Design review of an antibody Fv against an Rrf2 family transcriptional regulator

The target was an Rrf2 family transcriptional regulator from an Omnitrophica bacterium.

Target sequence: MKFIVRDTDYAVRALVYMAKQSLSKNKKVFTVDEVVREEGLPGRFLRKLLQTLAKRGLLVSNKGKKGGFSFLKPPASIKLTDIMEAFQGRVDITNCLLKGRPCPNKKKCILRKTLKNINKLIQRELEKITVVSLLEGR

Starting Fv, with the heavy chain (HC) and light chain (LC) each numbered sequentially: VH: EVQLVQSGGGLVQPGRSLRLSCTASGFTSNNRFISWVRQAPGKGLEWVGFIFYYEDEATTEYAASVKGRFTISRDDSKSIAYLQMNSLKTEDTAVYYCTRNMGNYAYWGQGTLVTVSS VL: DVVMTQSPLSLPVTPGEPASISCRSSQSLVYSDGSTLFDWYLQKPGQSPQLLIYLVSKRASGVPDRFSGSGSGTDFTLKISRVEAEDVGVYYCMQLDPDDIKTFGPGTKVDIK

In silico complex, binder last:
């Protein structure tokens, strides 16, 4: 299981770059071409990522001569889990064991409960990671 | 030091095939977005296609003039991009460049001549 | 398909004088997300192309400030405020459309009179 898929990886990189520019240079609006040039990506690929982030309410898409993308949700409040949910979904290690079936005995119920507790810890740690926290760790 | 070094090329007959190589060194990014551009003798620049590679996934696009005949691929273990040219025509005669943009700079290979002639 | 044209196709210059090259696209290069990827390249005799201007008006690394780019929509201009002997070569405009297709202009040959 990949922990971070390609789309999530590049979405995080794009948002960290945009946050860095916003905080250090007070830049508010970003075109696809600016971010493409920085990351060395195909424009079509990055455009789809940023449009998805806008559909999820993390960015807003602006049109016209001042067009581009800007943060709708402050970078300090954008969690890694918000980005993961946009592209790959929540981390869920319990689903593979039971595949939607009721728990048929106490052993399977105990294992499922243990895995749910581990998953809750993983989810809680991921929810502490924000776009700003990733910028500071750099 | 960041470089794109090309190899391959030469004289081939129409209908034959040839493979060009582009070796990338000194790049710090894991992604490999390499474009191919050609220049017929005495003519301007024409985009050929690109490959975008991330881990085990690759995306390619081609100019209409070469689609179906040319294939762009790579070898991860050697940081090499390839341009496989099949069913070559005399109008494919050109110097072929590989290129990549990063930030405020563009990297271009030195160019490789392909001559398609009977 | 986007068609790029350049004017003039040949530009003889005297060192120290200004020069101007125009590039026109067959359709607007301002896309719905505000993007315009438009570059200028110089190919000196016997060399690979080199980037001069990117994103319409930004100078590439190491490019002297005598080079400037401007324009929007369908009309773009490269200016050289004082031409030097090292500026000879062929100048190409280039655009990248939303499908990642690149289109170059036909080139403007700049040469010393």
């Amino acid at each position: 299981m990949k922990f971070i898929v390609r789309d999530t990886d590049y979405a995080v990189r794009a948002l960290v770059y945009m946050a860095k520019q916003s905080l250090s240079k007070n830049k508010k609006v970003f075109t696809v071409d600016e971010v493409v040039r920085e990351e060395g990506l195909p424009g079509r690929f990055l455009r789809k990522l940023l449009q998805t982030l806008a559909k999820r309410g993390l960015l807003v898409s602006n049109k016209g001569k001042k067009g581009g993308f800007s943060f709708l949700k402050p970078p300090a409040s954008i969690k890694l889990t918000d980005i993961m949910e946009a592209f790959q979904g929540r981390v869920d290690i319990t689903n593979c064991l039971l595949k939607g079936r009721p728990c048929p005995n106490k052993k399977k119920c105990i294992l499922r409960k243990t895995l749910k507790n581990i998953n809750k810890l993983i989810q809680r740690e991921l929810e502490k990671i924000t776009v700003v926290s990733l910028l500071e760790g750099r | 030091e960041v470089q794109l070094v090309q190899s391959g090329g030469g004289l081939v007959q129409p209908g034959r095939s040839l493979r060009l190589s582009c070796t990338a060194s000194g790049f710090t990014s894991n992604n490999r977005f390499i474009s191919w551009v050609r220049q017929a003798p005495g003519k301007g620049l024409e985009w050929v296609g690109f490959i975008f590679y991330y881990e085990d996934e690759a995306t390619t696009e081609y100019a209409a003039s070469v689609k179906g005949r040319f294939t762009i691929s790579r070898d991860d273990s050697k940081s090499i991009a390839y341009l496989q040219m099949n069913s070559l025509k005399t109008e494919d005669t050109a110097v072929y460049y590989c290129t990549r943009n990063m930030g405020n700079y563009a990297y271009w290979g030195q160019g490789t001549l392909v001559t398609v002639s009977s | 398909d986007v068609v790029m044209t350049q004017s003039p196709l040949s530009l003889p210059v005297t060192p120290g004088e200004p020069a101007s090259i125009s590039c026109r696209s067959s359709q607007s290069l301002v896309y719905s997300d505000g993007s315009t990827l438009f570059d200028w390249y110089l190919q000196k005799p016997g060399q690979s192309p080199q980037l001069l201007i990117y994103l319409v008006s930004k100078r590439a690394s190491g490019v002297p400030d005598r080079f400037s780019g401007s324009g929007s929509g369908t009309d773009f201009t490269l200016k050289i405020s004082r031409v030097e002997a090292e500026d000879v070569g062929v100048y190409y405009c280039m655009q990248l459309d939303p499908d990642d297709i690149k289109t170059f202009g036909p080139g403007t040959k700049v040469d010393i009179k």

None of these antibodies was made or assayed, so every structure and outcome here is a computed prediction.

Mutant 1. HC N101Q lengthened Asn101 of CDR-H3, which lay against target Arg37. The mutant ranked worse than the starting design, which remained the template. No reliable bound structure emerged, so the contacts offered no explanation.

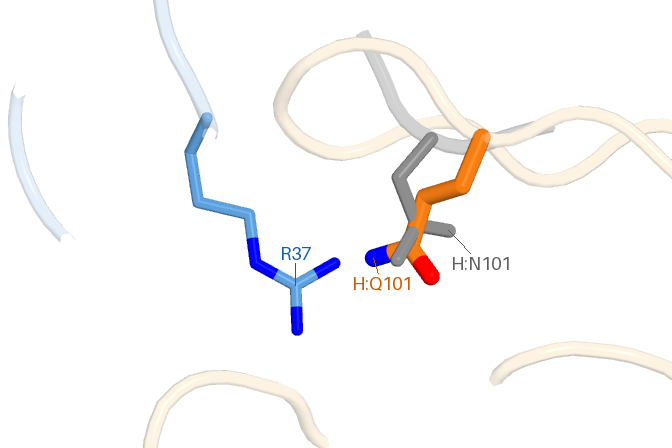
HC N101Q beside target Arg37, with the old side chain gray, the new one orange and target residues blue. In every panel, a dashed line is a polar contact in that particular model; the text counts only contacts that most of the models share.

Mutant 2. LC P98D replaced Pro98 of CDR-L3, whose backbone hydrogen-bonded to target Arg47. The substitution underperformed in silico and was dropped. The complex could not be modelled with confidence, though losing the proline ring may have loosened the loop.

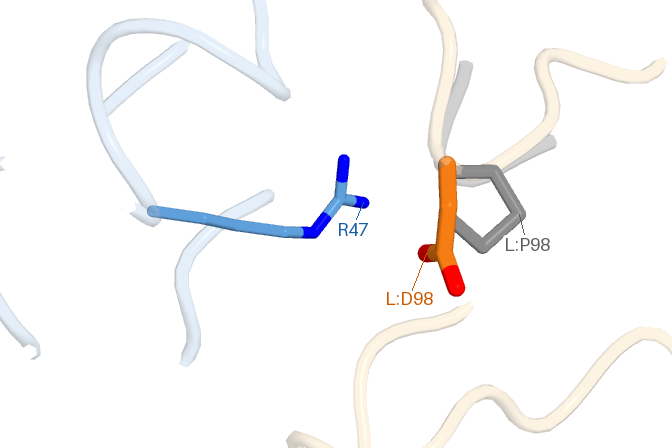
LC P98D with target Arg47.

Mutant 3. HC F52W+N101Q and LC S35G came together. HC Phe52 had rested on target Tyr10, Leu41, Pro42 and Phe45, HC Asn101 on target Arg37, and LC Ser35 had hydrogen-bonded to the backbone of target Val32. The combination ranked better and became the template. HC Trp52 kept the hydrophobic patch and reached target Arg6, while HC Gln101 added a hydrogen bond to target Arg37. LC Gly35 only grazed target Thr31 and Asp33. LC Leu37 and Leu55 closed in on target Arg37, although LC Asp99 lost its salt bridge to target Arg44. Broader aromatic coverage plausibly helped, but no substitution could be credited individually, and N101Q alone had ranked worse.

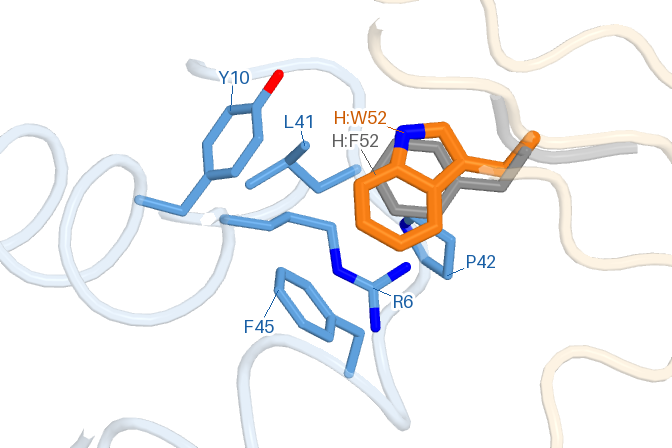
HC F52W among target Arg6, Tyr10, Leu41, Pro42 and Phe45.

Mutant 4. HC F33M exchanged the CDR-H1 ring that covered target Gly40, Leu41 and Pro42 for a flexible chain. This was predicted to be advantageous and was carried forward. HC Met33 kept that packing and gained a backbone-to-backbone hydrogen bond with target Gly40. Elsewhere, HC Arg32 bonded to the backbone of target Glu38, and LC Gly34 to that of target Gly64. The slimmer side chain probably let the main chains approach more closely.

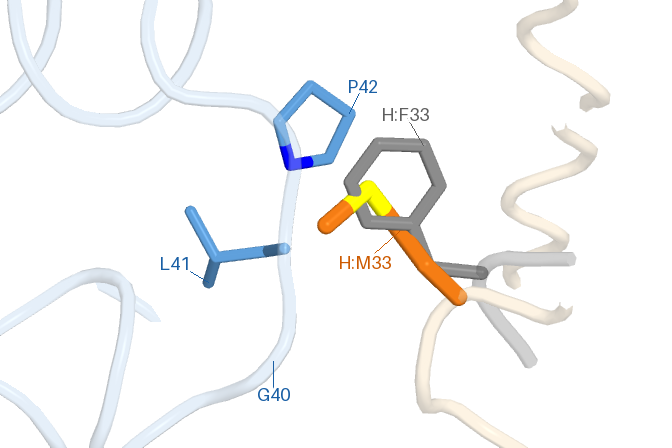
HC F33M against target Gly40, Leu41 and Pro42.

Mutant 5. HC M102K put a positive charge in CDR-H3, where Met102 had no consistent contact with the target. It outperformed the template in silico and replaced it. HC Lys102 merely brushed target Arg37, and HC Glu55 stopped packing against target Lys2, so the contacts did not explain the gain. Longer-range attraction to target Glu38 and Glu39 was one possibility.

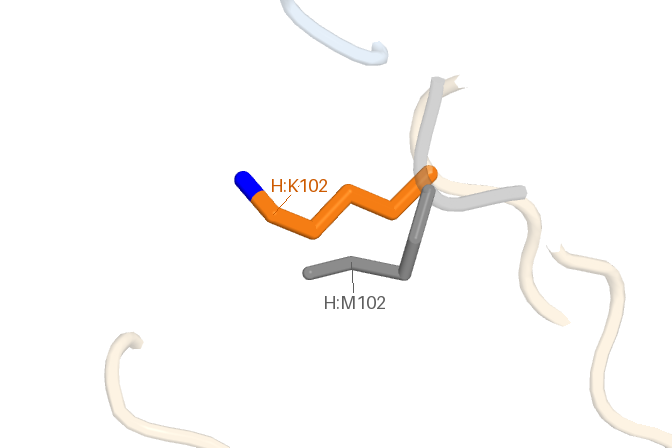
HC M102K, with no target residue near enough to be drawn.

Mutant 6. LC P98D was tried on the updated template, where Pro98 made only glancing contact with target Arg44 and Arg47. The mutant ranked worse and was set aside. LC Asp98 did form a salt bridge with target Arg47. Two losses on different templates suggested that the rigidity of proline was worth more than this ion pair.

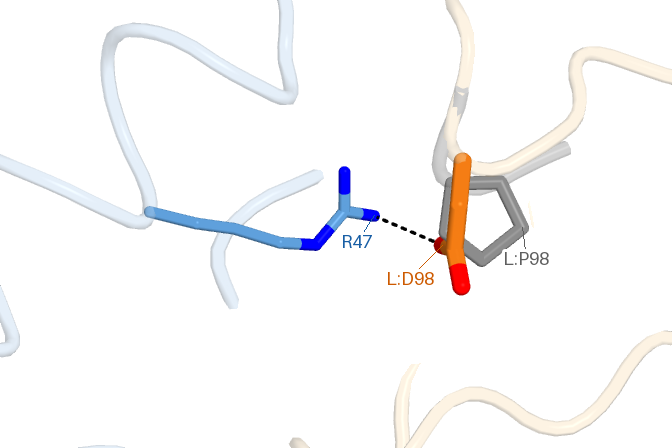
LC P98D near target Arg47.

Mutant 7. LC D100Y altered Asp100 of CDR-L3, which lay against target Pro42 and Arg44 and hydrogen-bonded to the backbone of target Gly43 and Arg44. The substitution was predicted to be severely damaging and was rejected. No dependable complex was obtained. The carboxylate had probably capped the exposed amides at the start of a target helix, a role that a bulky, neutral tyrosine could hardly fill.

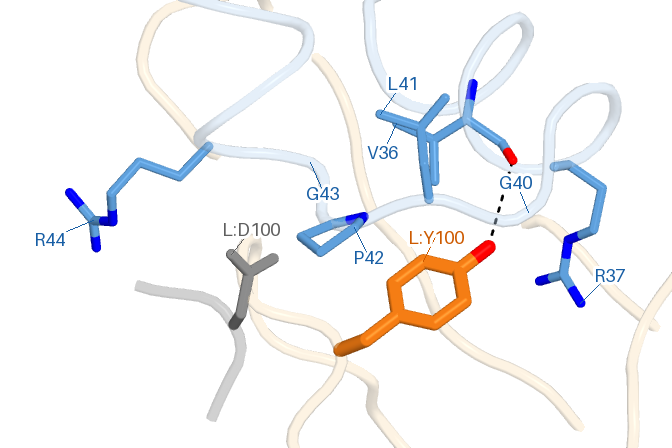
LC D100Y with target Val36, Arg37 and Gly40 through Arg44.

Mutant 8. HC R32Y was combined with LC S32D+G35S. HC Arg32 had skimmed target Glu38, Glu39 and Gly40, LC Ser32 had shared a backbone hydrogen bond with target Gly64, and LC Gly35 had grazed target Thr31 and Asp33. The set underperformed in silico, leaving the template unchanged. HC Tyr32 made no lasting contact, LC Asp32 kept the backbone bond, and LC Ser35 packed against target Asp33 and bonded to its backbone. HC Lys102 reached target Glu39 and the LC Asp99 backbone bonded to target Arg44, but LC Asp33 lost its backbone bond to target Gly68. A shift in CDR-L1 may have been the cost, though no single substitution could be blamed.

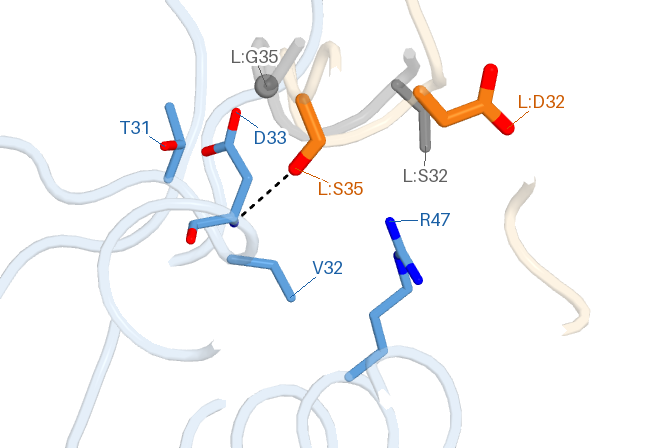
LC S32D+G35S near target Thr31, Val32, Asp33 and Arg47.

Mutant 9. LC L37Y enlarged Leu37 of CDR-L1, which packed against target Asp33 and hydrogen-bonded to it through the backbone. The substitution was predicted to be tolerated, ranking about level with the template, and was not adopted. LC Tyr37 lay against target Asp33 and Arg37 and hydrogen-bonded to the arginine, but the backbone bond disappeared. Gain and loss appeared to cancel.

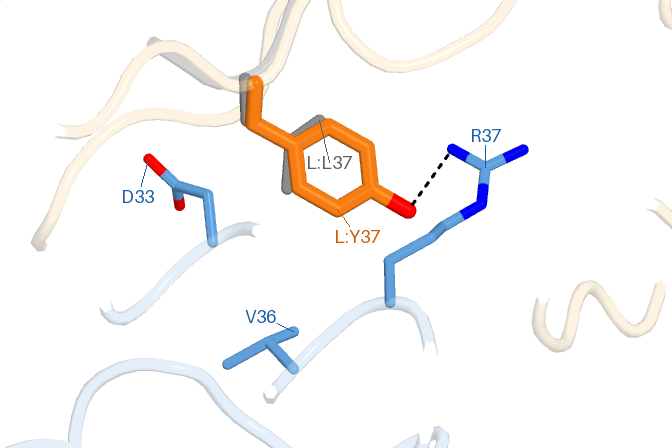
LC L37Y beside target Asp33, Val36 and Arg37.

Mutant 10. HC Q101I removed the amide of Gln101, which both packed against target Arg37 and hydrogen-bonded to it. The result ranked worse, so glutamine stayed. HC Ile101 retained only the packing, while HC Arg32 settled against target Gly40. On this template the arginine seemed to prefer a polar neighbor, although mutant 1 had shown that glutamine was not helpful in every setting.

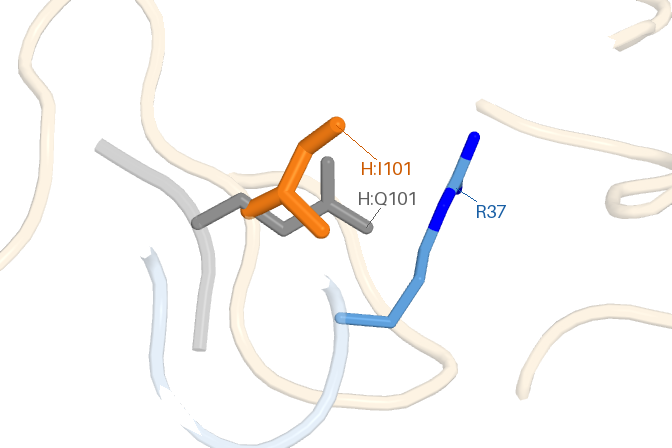
HC Q101I next to target Arg37.

Mutant 11. HC F50L+G103Q was paired with LC G35N. HC Phe50 had rested on target Pro42, HC Gly103 had made a backbone-to-backbone hydrogen bond with target Arg37, and LC Gly35 had lightly touched target Thr31 and Asp33. This mutant ranked far worse and was discarded. It yielded no trustworthy structure. Side chains may have crowded the former glycine sites, but their effect could not be separated from the loss of the ring.

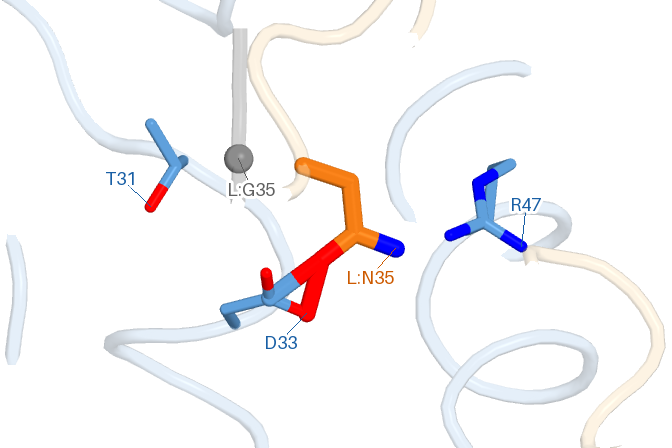
LC G35N with target Thr31, Asp33 and Arg47.

Mutant 12. HC W52Y+Y54H was joined by LC L55Q. HC Trp52 had spanned target Arg6, Tyr10, Leu41, Pro42 and Phe45. HC Tyr54 had packed on target Arg6, Asp9 and Tyr10 and hydrogen-bonded to Asp9, while LC Leu55 had covered target Asp33, Glu34 and Arg37. The combination underperformed by a wide margin in silico and was not kept. HC Tyr52 gained target Gly40 but lost Arg6 and Phe45, and HC His54 lost target Asp9. LC Gln55 retained only target Asp33, now with a hydrogen bond, while LC Thr36 and Leu37 lost their backbone bonds to that residue. New CDR-L3 contacts with target Gly43 and Arg47 apparently could not offset the thinner coverage by both chains.

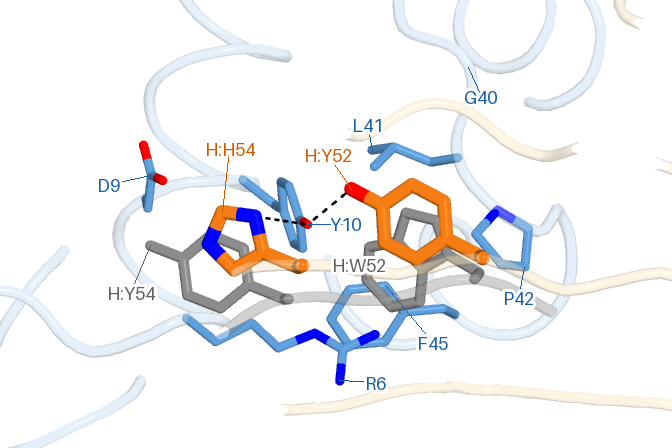
HC W52Y+Y54H with target Arg6, Asp9, Tyr10, Gly40, Leu41, Pro42 and Phe45.

Mutant 13. HC R32Y accompanied LC Y31S+L37Y. HC Arg32 had only skimmed target Glu38 through Gly40, and LC Tyr31 target Gly64, whereas LC Leu37 had packed against and backbone-bonded to target Asp33. Together the substitutions were predicted to be advantageous, and the mutant became the template. LC Ser31 hydrogen-bonded to target Asp33, and LC Tyr37 covered target Asp33, Val36 and Arg37, bonding to the last. HC Tyr32 had no stable partner. The HC Gly103 backbone gained a further bond to target Arg37. LC Asp33 traded its salt bridge with target Arg47 for contacts with target Thr31 and the Val32 backbone, and LC Val30 left target Lys65. Since L37Y alone had been neutral, the smaller serine may have helped CDR-L1 settle around the tyrosine, but Y31S was never tried alone.

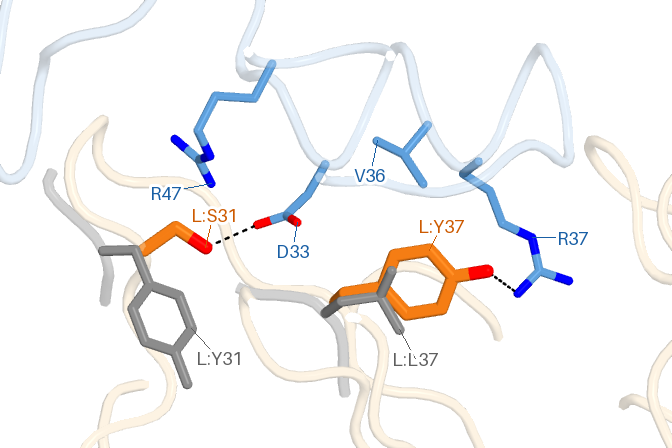
LC Y31S+L37Y near target Asp33, Val36, Arg37 and Arg47.

Mutant 14. HC E55S+G103K was combined with LC G35A. HC Glu55 had formed a salt bridge with target Lys2, the HC Gly103 backbone had hydrogen-bonded to target Arg37, and LC Gly35 had grazed target Thr31 and Asp33. The mutant ranked far worse, and the template stood. No credible complex was modelled. As in mutant 11, both glycines had been replaced, which hinted that at least one site had little room, though the missing acid could also have mattered.

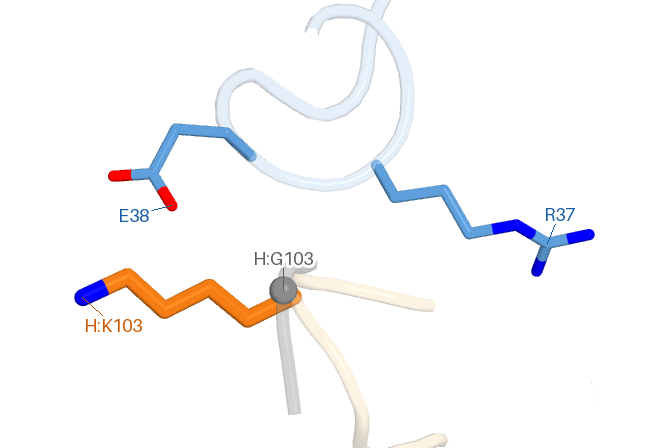
HC G103K beside target Arg37 and Glu38.

Mutant 15. HC Y54E came with LC S32G+G35D. HC Tyr54 had packed on target Arg6 and Tyr10 and hydrogen-bonded to target Asp9. LC Ser32 had bonded to target Arg47 and the Gly64 backbone, and LC Gly35 had sat at the edge of target Thr31 and Asp33. These substitutions were predicted to be strongly damaging and were not retained. The binding mode was too uncertain to interpret, but the new acids may have been repelled by target Asp9 and Asp33.

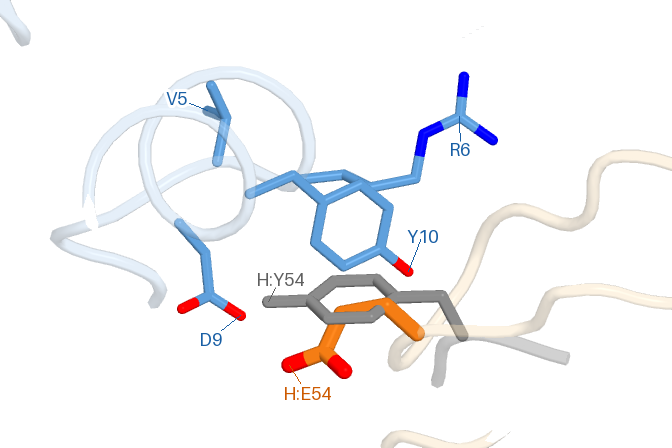
HC Y54E with target Val5, Arg6, Asp9 and Tyr10.

The best design overall was mutant 13, carrying HC R32Y+F33M+F52W+N101Q+M102K and LC Y31S+S35G+L37Y. It ranked far better than the starting design, and its interface was predicted with confidence.

Final sequence: VH: EVQLVQSGGGLVQPGRSLRLSCTASGFTSNNYMISWVRQAPGKGLEWVGFIWYYEDEATTEYAASVKGRFTISRDDSKSIAYLQMNSLKTEDTAVYYCTRQKGNYAYWGQGTLVTVSS VL: DVVMTQSPLSLPVTPGEPASISCRSSQSLVSSDGGTYFDWYLQKPGQSPQLLIYLVSKRASGVPDRFSGSGSGTDFTLKISRVEAEDVGVYYCMQLDPDDIKTFGPGTKVDIK

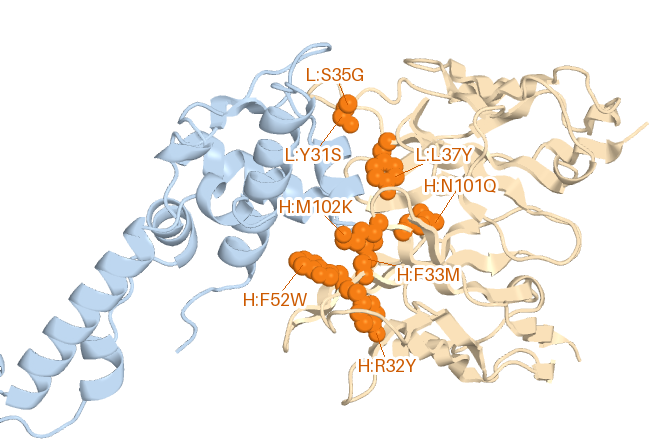
The final complex, with the target pale blue, the binder pale orange and side chains that differ from the start as orange spheres.

On the HC, the predictions favored broad hydrophobic coverage of target Tyr10, Leu41, Pro42 and Phase45, chiefly by Trp52, with Phe50 and a flexible Met33 alongside. At the edge of that patch, HC Tyr54 supplied a ring and a hydroxyl for target Asp9, and HC Glu55 and Glu57 supplied acids for target Lys2 and Arg6. HC Lys102 was preferred to methionine and ended up against target Glu39.

Around target Arg37, the favored arrangement combined a salt bridge from LC Asp39, packing from LC Tyr37, Tyr54 and Leu55, and backbone bonds from HC Gly103. HC Gln101 was preferred to isoleucine, although it was not among the final contacts. Target Asp33 was met by hydrogen-bond donors at LC Ser31 and the LC Thr36 backbone, while the CDR-L1 main chain paired with target Gly64 and Gly68. CDR-L3 fared best with Pro98, and with Asp100 facing the backbone of target Gly43 and Arg44.

The predictions argued most directly against a bulky aromatic at LC 100, an acid at LC 98 and a purely nonpolar residue at HC 101. With less certainty, because these changes came only in combinations, they disfavored smaller rings at HC 52 and 54, side chains at HC 103 or LC 35, and extra negative charge near target Asp9 or Asp33.